# A nanobody against an Oleiphilus STAS/SEC14 domain protein

The starting design was a 125-residue nanobody set against helices and a strand of a STAS/SEC14 domain-containing protein from unclassified Oleiphilus.

Target sequence: MSTFISSPSSSAEGGSRVETTNFVIDAKHDILTIDMLGTWNEGNTLDYVASYKRLVHRYFTREWACVINLKGMDMLLSESFQIETLKALNAWSYIKGMKAIAVVFSSNNRSHLLYQFEEIFKVKHPYATSVCLSEFEASQWLDSQGFKMKTLNSSPKLTSIAV

Starting nanobody: QVQLQESGGGLVQPGGSLRLSCAASGLTSSDNDMGWFRQAPGKEREFVAMIQWSDGSTDYADSVKGRFTISRDNGKNTVYLQMDSLKPEDTAVYYCAALTFTRLTGGTYEYYWSWGQGTQVTVSS

Co-folded model of the target and the binder:
Amino acid sequence: MSTFISSPSSSAEGGSRVETTNFVIDAKHDILTIDMLGTWNEGNTLDYVASYKRLVHRYFTREWACVINLKGMDMLLSESFQIETLKALNAWSYIKGMKAIAVVFSSNNRSHLLYQFEEIFKVKHPYATSVCLSEFEASQWLDSQGFKMKTLNSSPKLTSIAV
Amino acid sequence: QVQLQESGGGLVQPGGSLRLSCAASGLTSSDNDMGWFRQAPGKEREFVAMIQWSDGSTDYADSVKGRFTISRDNGKNTVYLQMDSLKPEDTAVYYCAALTFTRLTGGTYEYYWSWGQGTQVTVSS
Repeated sequence: MSTFISSPSSSAEGGSRVETTNFVIDAKHDILTIDMLGTWNEGNTLDYVASYKRLVHRYFTREWACVINLKGMDMLLSESFQIETLKALNAWSYIKGMKAIAVVFSSNNRSHLLYQFEEIFKVKHPYATSVCLSEFEASQWLDSQGFKMKTLNSSPKLTSIAV
Repeated sequence: QVQLQESGGGLVQPGGSLRLSCAASGLTSSDNDMGWFRQAPGKEREFVAMIQWSDGSTDYADSVKGRFTISRDNGKNTVYLQMDSLKPEDTAVYYCAALTFTRLTGGTYEYYWSWGQGTQVTVSS
């Protein structure tokens, strides 16, 4: 008898994170971080909305911000339905306290994504938006909006620090 | 003010070829991406091809890969779309498009699309 039960899994923090083939959504602190991946159809758009709303409902009680990373995205297949659905999600998010969206667009320029998402980026809305070409630029812009990206949702140990 | 002028559309038999040209004027820099979209009757406008001005990289819709080739003149604001092995489903109005980025204070961007008036391509058996 010499069984050590070790937990080698490092994914135990999955309560604030949803990961699928077409998206990763992570709620940390007051920022919702999203990677959109691959080619989207109506089905995974609806799955995205459901997962998005569950995380917001569970984890956000005050003002929050969103980072949407499009660098891994290919295209939307049902453009009209998907754009209207995502516009509705953004309106819902504002009602739930969202104040800013930073969109990270690929430096490898997928111009058709900017065309497909134009109505979302250009329609007048009550929250702040910015188009960025890097995650660093997005983090700096969100900081200027009052939302800090670099802090992990770990419990910092508050002690007196010399220096 | 950006203005785009397409030319080269017309009627062609299936399997044939056409070359579209688009001349741009009023661009404030050579850092604009340029390309082509198309719209068939009763359908939404769809992406065809783009060429990035910064490094010349190209992107194509899956439906045209291997048949269409986008290119540009060095140092000139003119792009071309060589369309080979044309099919009836390629019938559409083809629009030249230019995407312009303007860098804002703080390292973020505004962007604008400019569009030509379109040129008809008809592939008919």

Every structure and binding outcome described here was computed, not measured. Numbering is sequential along each chain and follows no antibody scheme.

In the binder's CDR3 loop, Y109 paired backbones with target V131, T108 rested on target S130 and W141, and R103 formed a salt bridge with target E137. Binder L99, F101, Y111 and W113 covered the helical surface around target S111, L114 and Y115. From the other loops, D33, Q52 and D59 hydrogen-bonded to target S111, N108 and H112, respectively, while framework aromatics lay against target H112 and Y115. Each design below was made from the best so far, its parent.

## 1. F101M+Y109M

F101M+Y109M seemed to diminish predicted affinity, though with some doubt. In the parent, F101 lay against target L114 and Y109 against target L133. Flexible methionines may have fitted less snugly, but the variant could not be placed reliably, and the parent was kept.

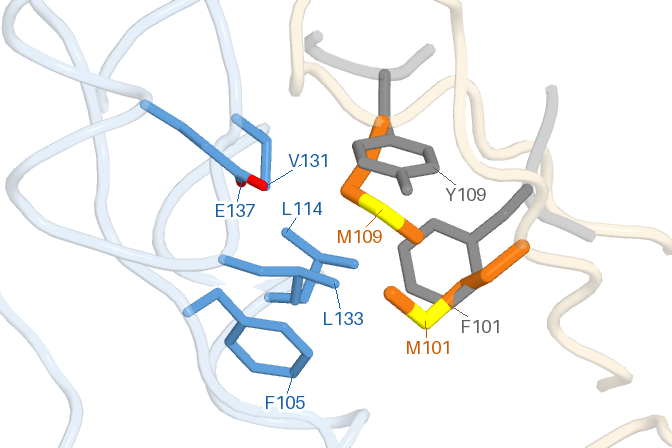
Y109M and F101M near target L114, V131 and L133, with old side chains gray, new ones orange and target residues blue. Here and below, any dashes link polar atoms that lie close in one sampled model; the text follows the consensus of the predictions, so the two can differ.

## 2. D59G+Y111R

Given D59G+Y111R, the binder was predicted to bind far worse. Glycine removed the CDR2 side chain that bonded to target H112, and arginine put a charge where tyrosine had covered the nonpolar target L114. No dependable pose emerged to show which mattered more.

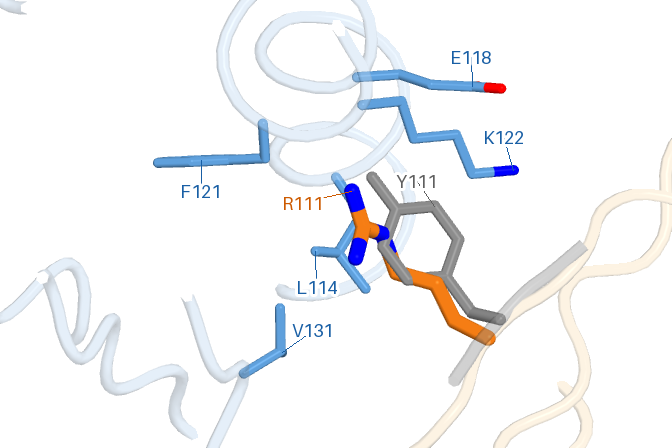
Y111R beside target L114, E118, F121 and K122.

## 3. G106I+T108S

The G106I+T108S variant's modelled engagement with the target intensified greatly. In CDR3, I106 reached target Q140, where glycine had made no steady contact. S108 still leaned on target W141 and now hydrogen-bonded to target S130.

Binder Y109 gained a hydrogen bond to target E137 and F101 reached target L133, while R103 lost its salt bridge and Q52 its bond to target N108. The loop plausibly settled better along the strand, though neither mutation was tested alone. Both were carried forward.

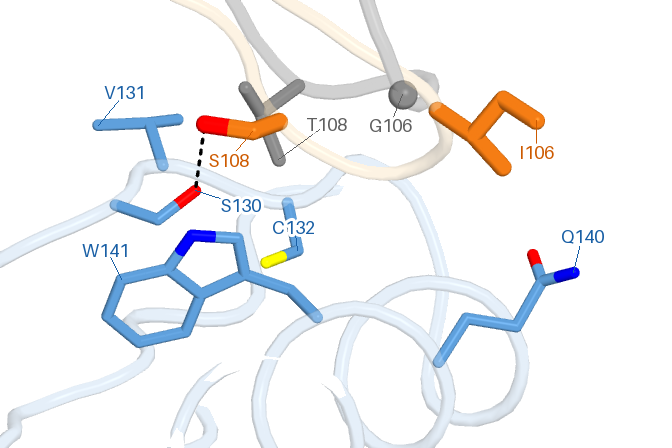
T108S and G106I with target S130, Q140 and W141.

## 4. D59Y+Y109F

Carrying D59Y+Y109F, the binder formed a predicted interaction far weaker than the parent's, with no trustworthy pose. D59 had by now formed a salt bridge with target R110, which tyrosine could not supply. Phenylalanine lacked the Y109 hydroxyl that presumably bonded to target E137. Either loss could have contributed.

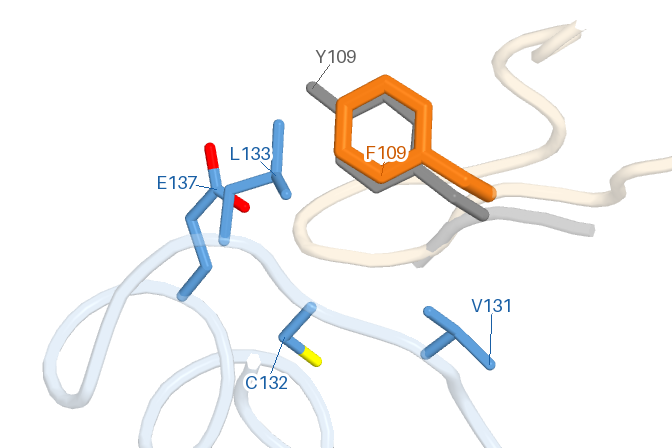
Y109F near target V131, L133 and E137.

## 5. Q52T+G107N

Q52T+G107N appeared to diminish computed affinity sharply, and left the pose uncertain. Threonine may have been too short to keep the parent's hydrogen bond from Q52 to the backbone of target S107. Binder G107 had skimmed the target's S130–C132 strand, E137 and W141, where a side chain might disturb the loop's path.

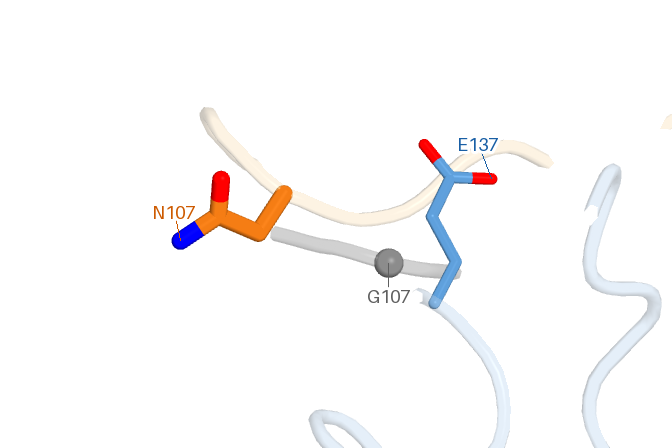
G107N laid onto the parent's pose, near target E137.

## 6. L99E+G107K+Y109W

With L99E+G107K+Y109W, the binder was expected to bind far worse. Glutamate put a charge where L99 had met target L114, lysine replaced the compact glycine, and tryptophan enlarged the ring beside target L133 and E137. Burying a charge is costly, but without a reliable pose that explanation remained conjecture.

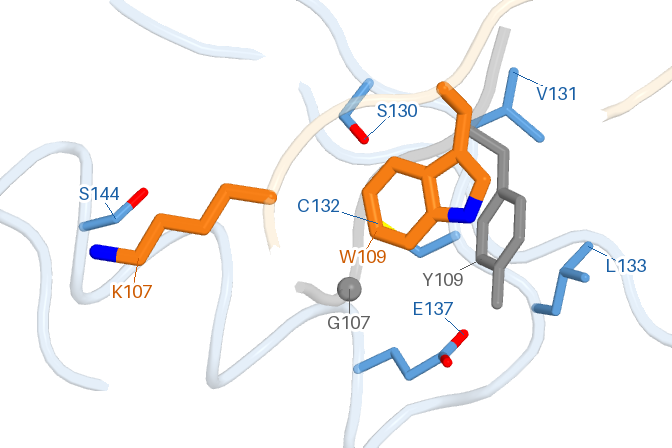
Y109W and G107K laid onto the parent's pose, near target S130, V131, L133 and E137.

## 7. Q52N+T58P+Y111F

The Q52N+T58P+Y111F variant's predicted engagement intensified. F111 gave up tyrosine's hydrogen bond to the backbone of target L114, but stayed against target L114, F121 and V131, added contact with target E118, and kept its backbone bond to target K122. This largely nonpolar patch may have suited a ring without a hydroxyl.

In CDR2, N52 only grazed target S107, and position 58 made no steady contact before or after. Their effects could not be separated from that of F111, and all three mutations were carried forward.

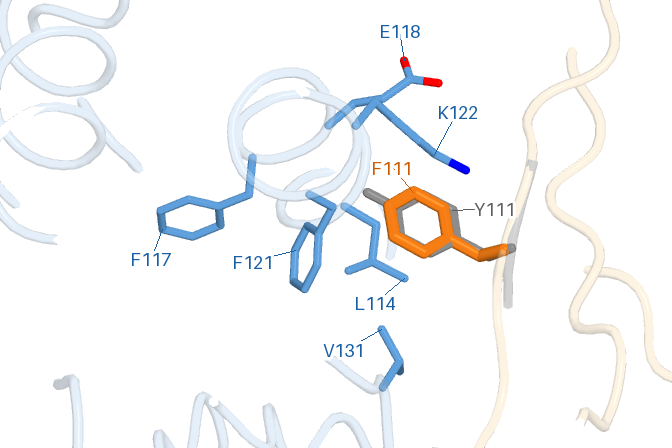
Y111F among target L114, E118, F121, K122 and V131.

## 8. D33F+F101Y

Bearing D33F+F101Y, the binder made a far weaker modelled interaction than its parent. In CDR1, F33 traded a hydrogen bond to target S111 for simple packing. Y101 kept target L133 but lost target F105 and L114, perhaps because its hydroxyl suited those oily neighbours poorly. Binder F111 also left target E118 and F121 and met target F105.

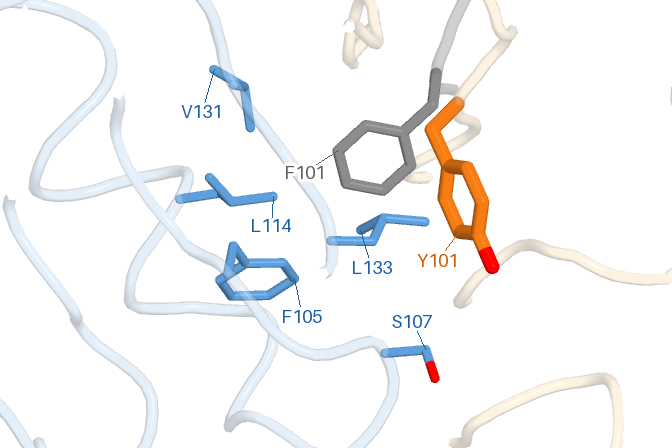
F101Y beside target F105, L114 and L133.

## 9. D33E+N52D+F111I

D33E+N52D+F111I seemed to cut predicted affinity severely. E33 preserved the hydrogen bond to target S111, and D52 remained marginal. I111 held target L114 and V131 but lost target E118, F121 and the backbone bond to K122. The contacts suggested, without proving it, that a branched side chain could not span the patch as the ring had.

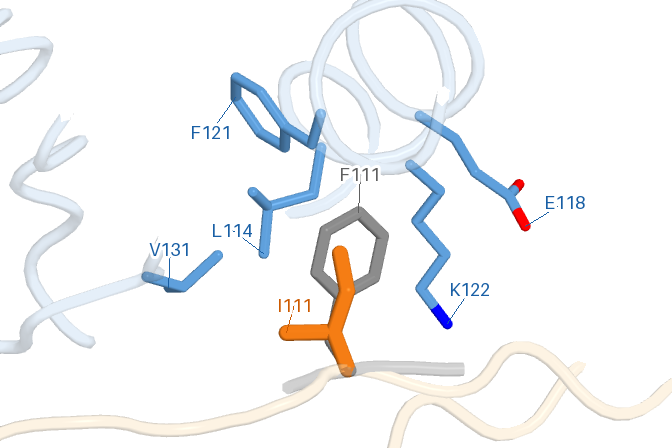
F111I with target L114, F121, K122 and V131.

## 10. D31E+F101Q+F111S

Once given D31E+F101Q+F111S, the binder was computed to bind far worse and found no convincing pose. D31 in CDR1 had made no lasting contact, whereas both phenylalanines had pressed on target L114 and its nonpolar neighbours. Their polar replacements probably left that surface poorly covered.

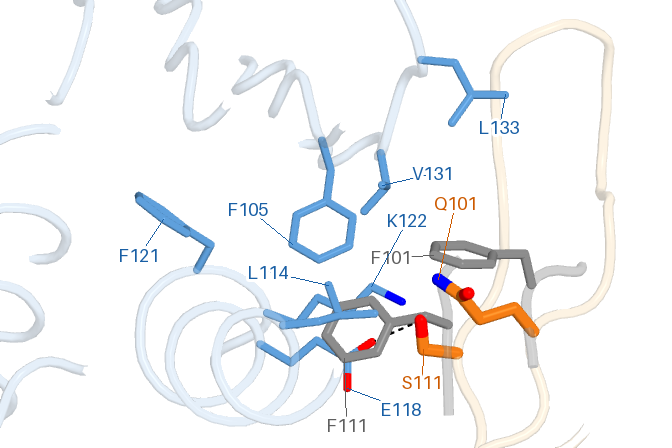
F111S and F101Q near target F105, L114, F121 and L133.

## 11. L99N+G107K

The L99N+G107K variant's predicted engagement faded markedly, and its placement was unresolved. L99 had rested on target S111 and L114, where asparagine would offer less nonpolar surface. G107K, shared with design 6, may also have distorted CDR3.

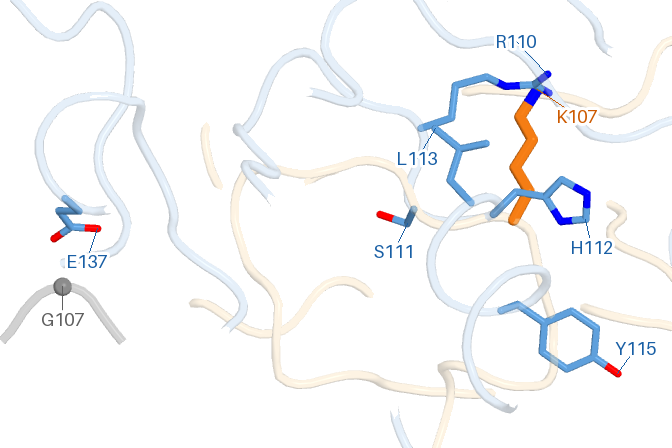
G107K laid onto the parent's pose, with target R110, S111, Y115 and E137.

## 12. G107F+W113F

Carrying G107F+W113F, the binder formed a weaker predicted interaction than the parent. F107 settled on target E137 and Q140, but binder I106 lost target Q140, Y109 its bond to target E137, and F101 its contact with target L133. The smaller F113 kept target L114 and Y115 but no longer reached S111. The new packing apparently did not repay these losses.

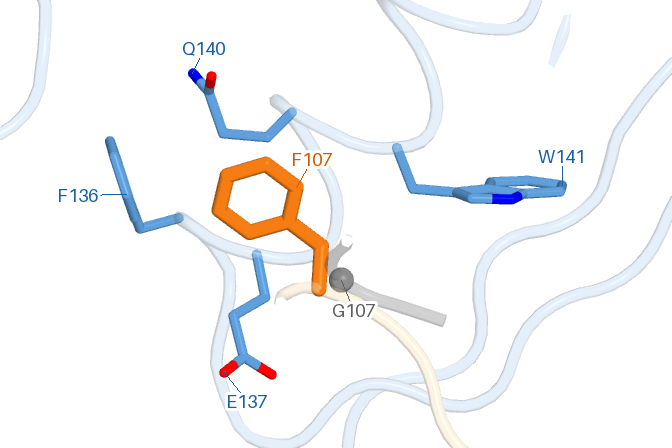
G107F beside target E137, Q140 and W141.

## 13. G107A+Y109H

G107A+Y109H seemed to diminish modelled affinity greatly. A107 touched target E137, Q140 and W141, while binder I106 and S108 lost Q140 and W141, respectively, suggesting that even a methyl group competed with its neighbours. H109 retained the hydrogen bonds but no longer lay against target E137, and binder F101 parted from target F105.

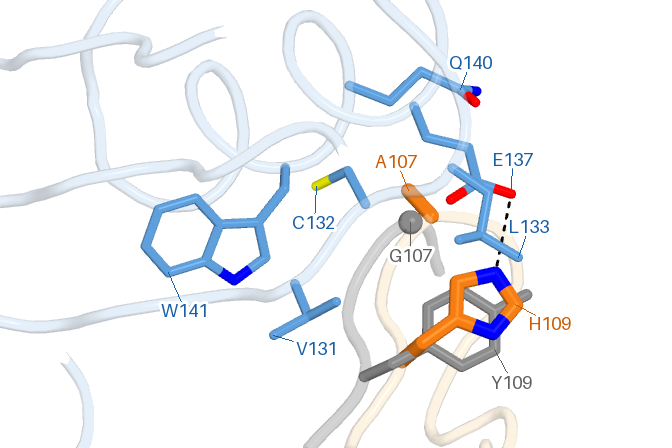
Y109H and G107A near target V131, L133, E137, Q140 and W141.

## 14. F101L+E110D

Given F101L+E110D, the binder was predicted to bind better. D110 in CDR3 formed a salt bridge with target K122, whereas the longer glutamate had found no steady partner. L101 kept target L133 and exchanged target F105 and L114 for target R110.

Binder D33 replaced D59 as the salt-bridge partner of target R110, binder R103 regained target E137, and the G107 backbone bonded to target S130, although W113 lost target L114. Better charge pairing may have explained the gain, which belonged to the two mutations jointly. Both were carried forward.

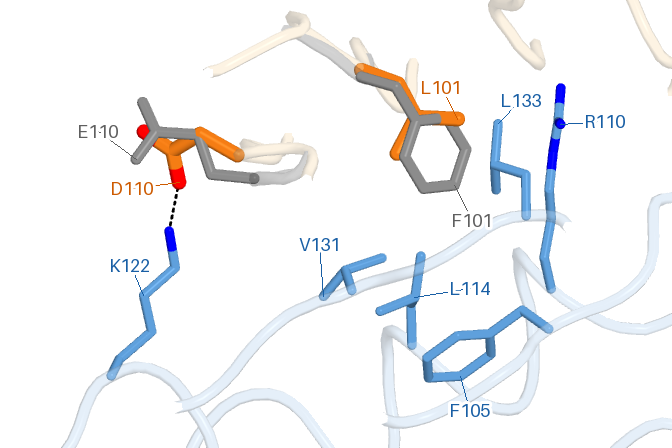
F101L and E110D with target R110, L114, K122 and L133.

## 15. S108F+Y109L

The S108F+Y109L variant's computed engagement faded steeply. F108 stayed on target W141 but lost the hydrogen bond to target S130, and L109 kept its backbone pairing but lost target E137. The pose shifted, with binder E44 bonding to target S80 while L101, I106 and F111 each gave up packing. Nonpolar bulk seemed a poor substitute for the hydroxyls.

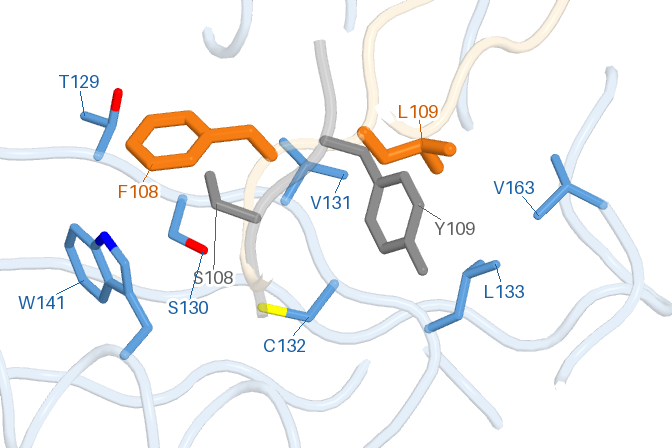
Y109L and S108F near target S130, V131, L133 and W141.

## 16. G107L+F111N

With G107L+F111N, the binder's predicted interaction was far weaker than the parent's, and no pose was well supported. Leucine may have upset the G107 backbone bond to target S130, while asparagine removed the ring spanning target L114, F121 and V131.

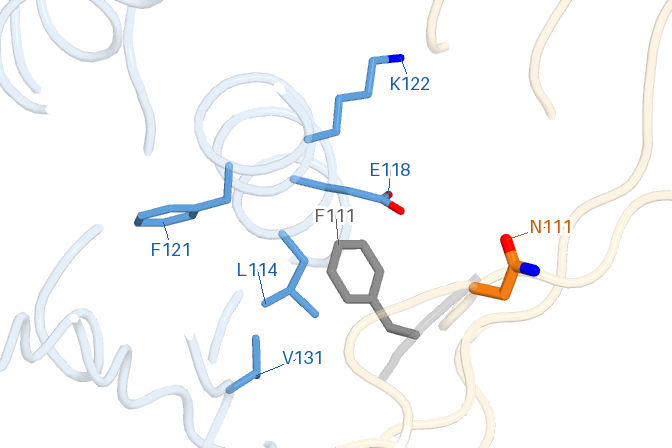
F111N among target L114, E118, F121 and V131.

## What the target favored

Design 14 was the best overall and was predicted to bind far better than the start, with a confidently modelled interface. It carried Q52N+T58P+F101L+G106I+T108S+E110D+Y111F.

Final nanobody: QVQLQESGGGLVQPGGSLRLSCAASGLTSSDNDMGWFRQAPGKEREFVAMINWSDGSPDYADSVKGRFTISRDNGKNTVYLQMDSLKPEDTAVYYCAALTLTRLTIGSYDFYWSWGQGTQVTVSS

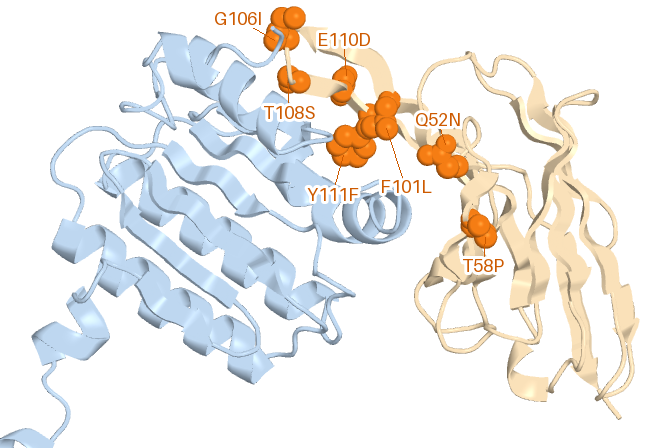
The final complex, with the target pale blue, the binder pale orange and side chains that differ from the start as orange spheres.

Because mutations always came in groups, preferences at single positions were inferences. Along the target's strand and adjoining helix, the predictions favored a closely fitted CDR3: isoleucine at 106 against target Q140, glycine at 107, a small hydroxyl at 108 for target S130, and tyrosine at 109 to pair with target V131 and bond to target E137.

Over the target's nonpolar surface around L114, F121 and L133, they favored leucines at binder 99 and 101 and phenylalanine at 111, with W113 and framework aromatics covering target Y115. Binder D33, R103 and D110 supplied charges complementary to target R110, E137 and K122. The predictions disfavored designs that added a side chain at binder 107, replaced Y109, put polar groups at 99 or 101, or removed the aromatic ring at 111.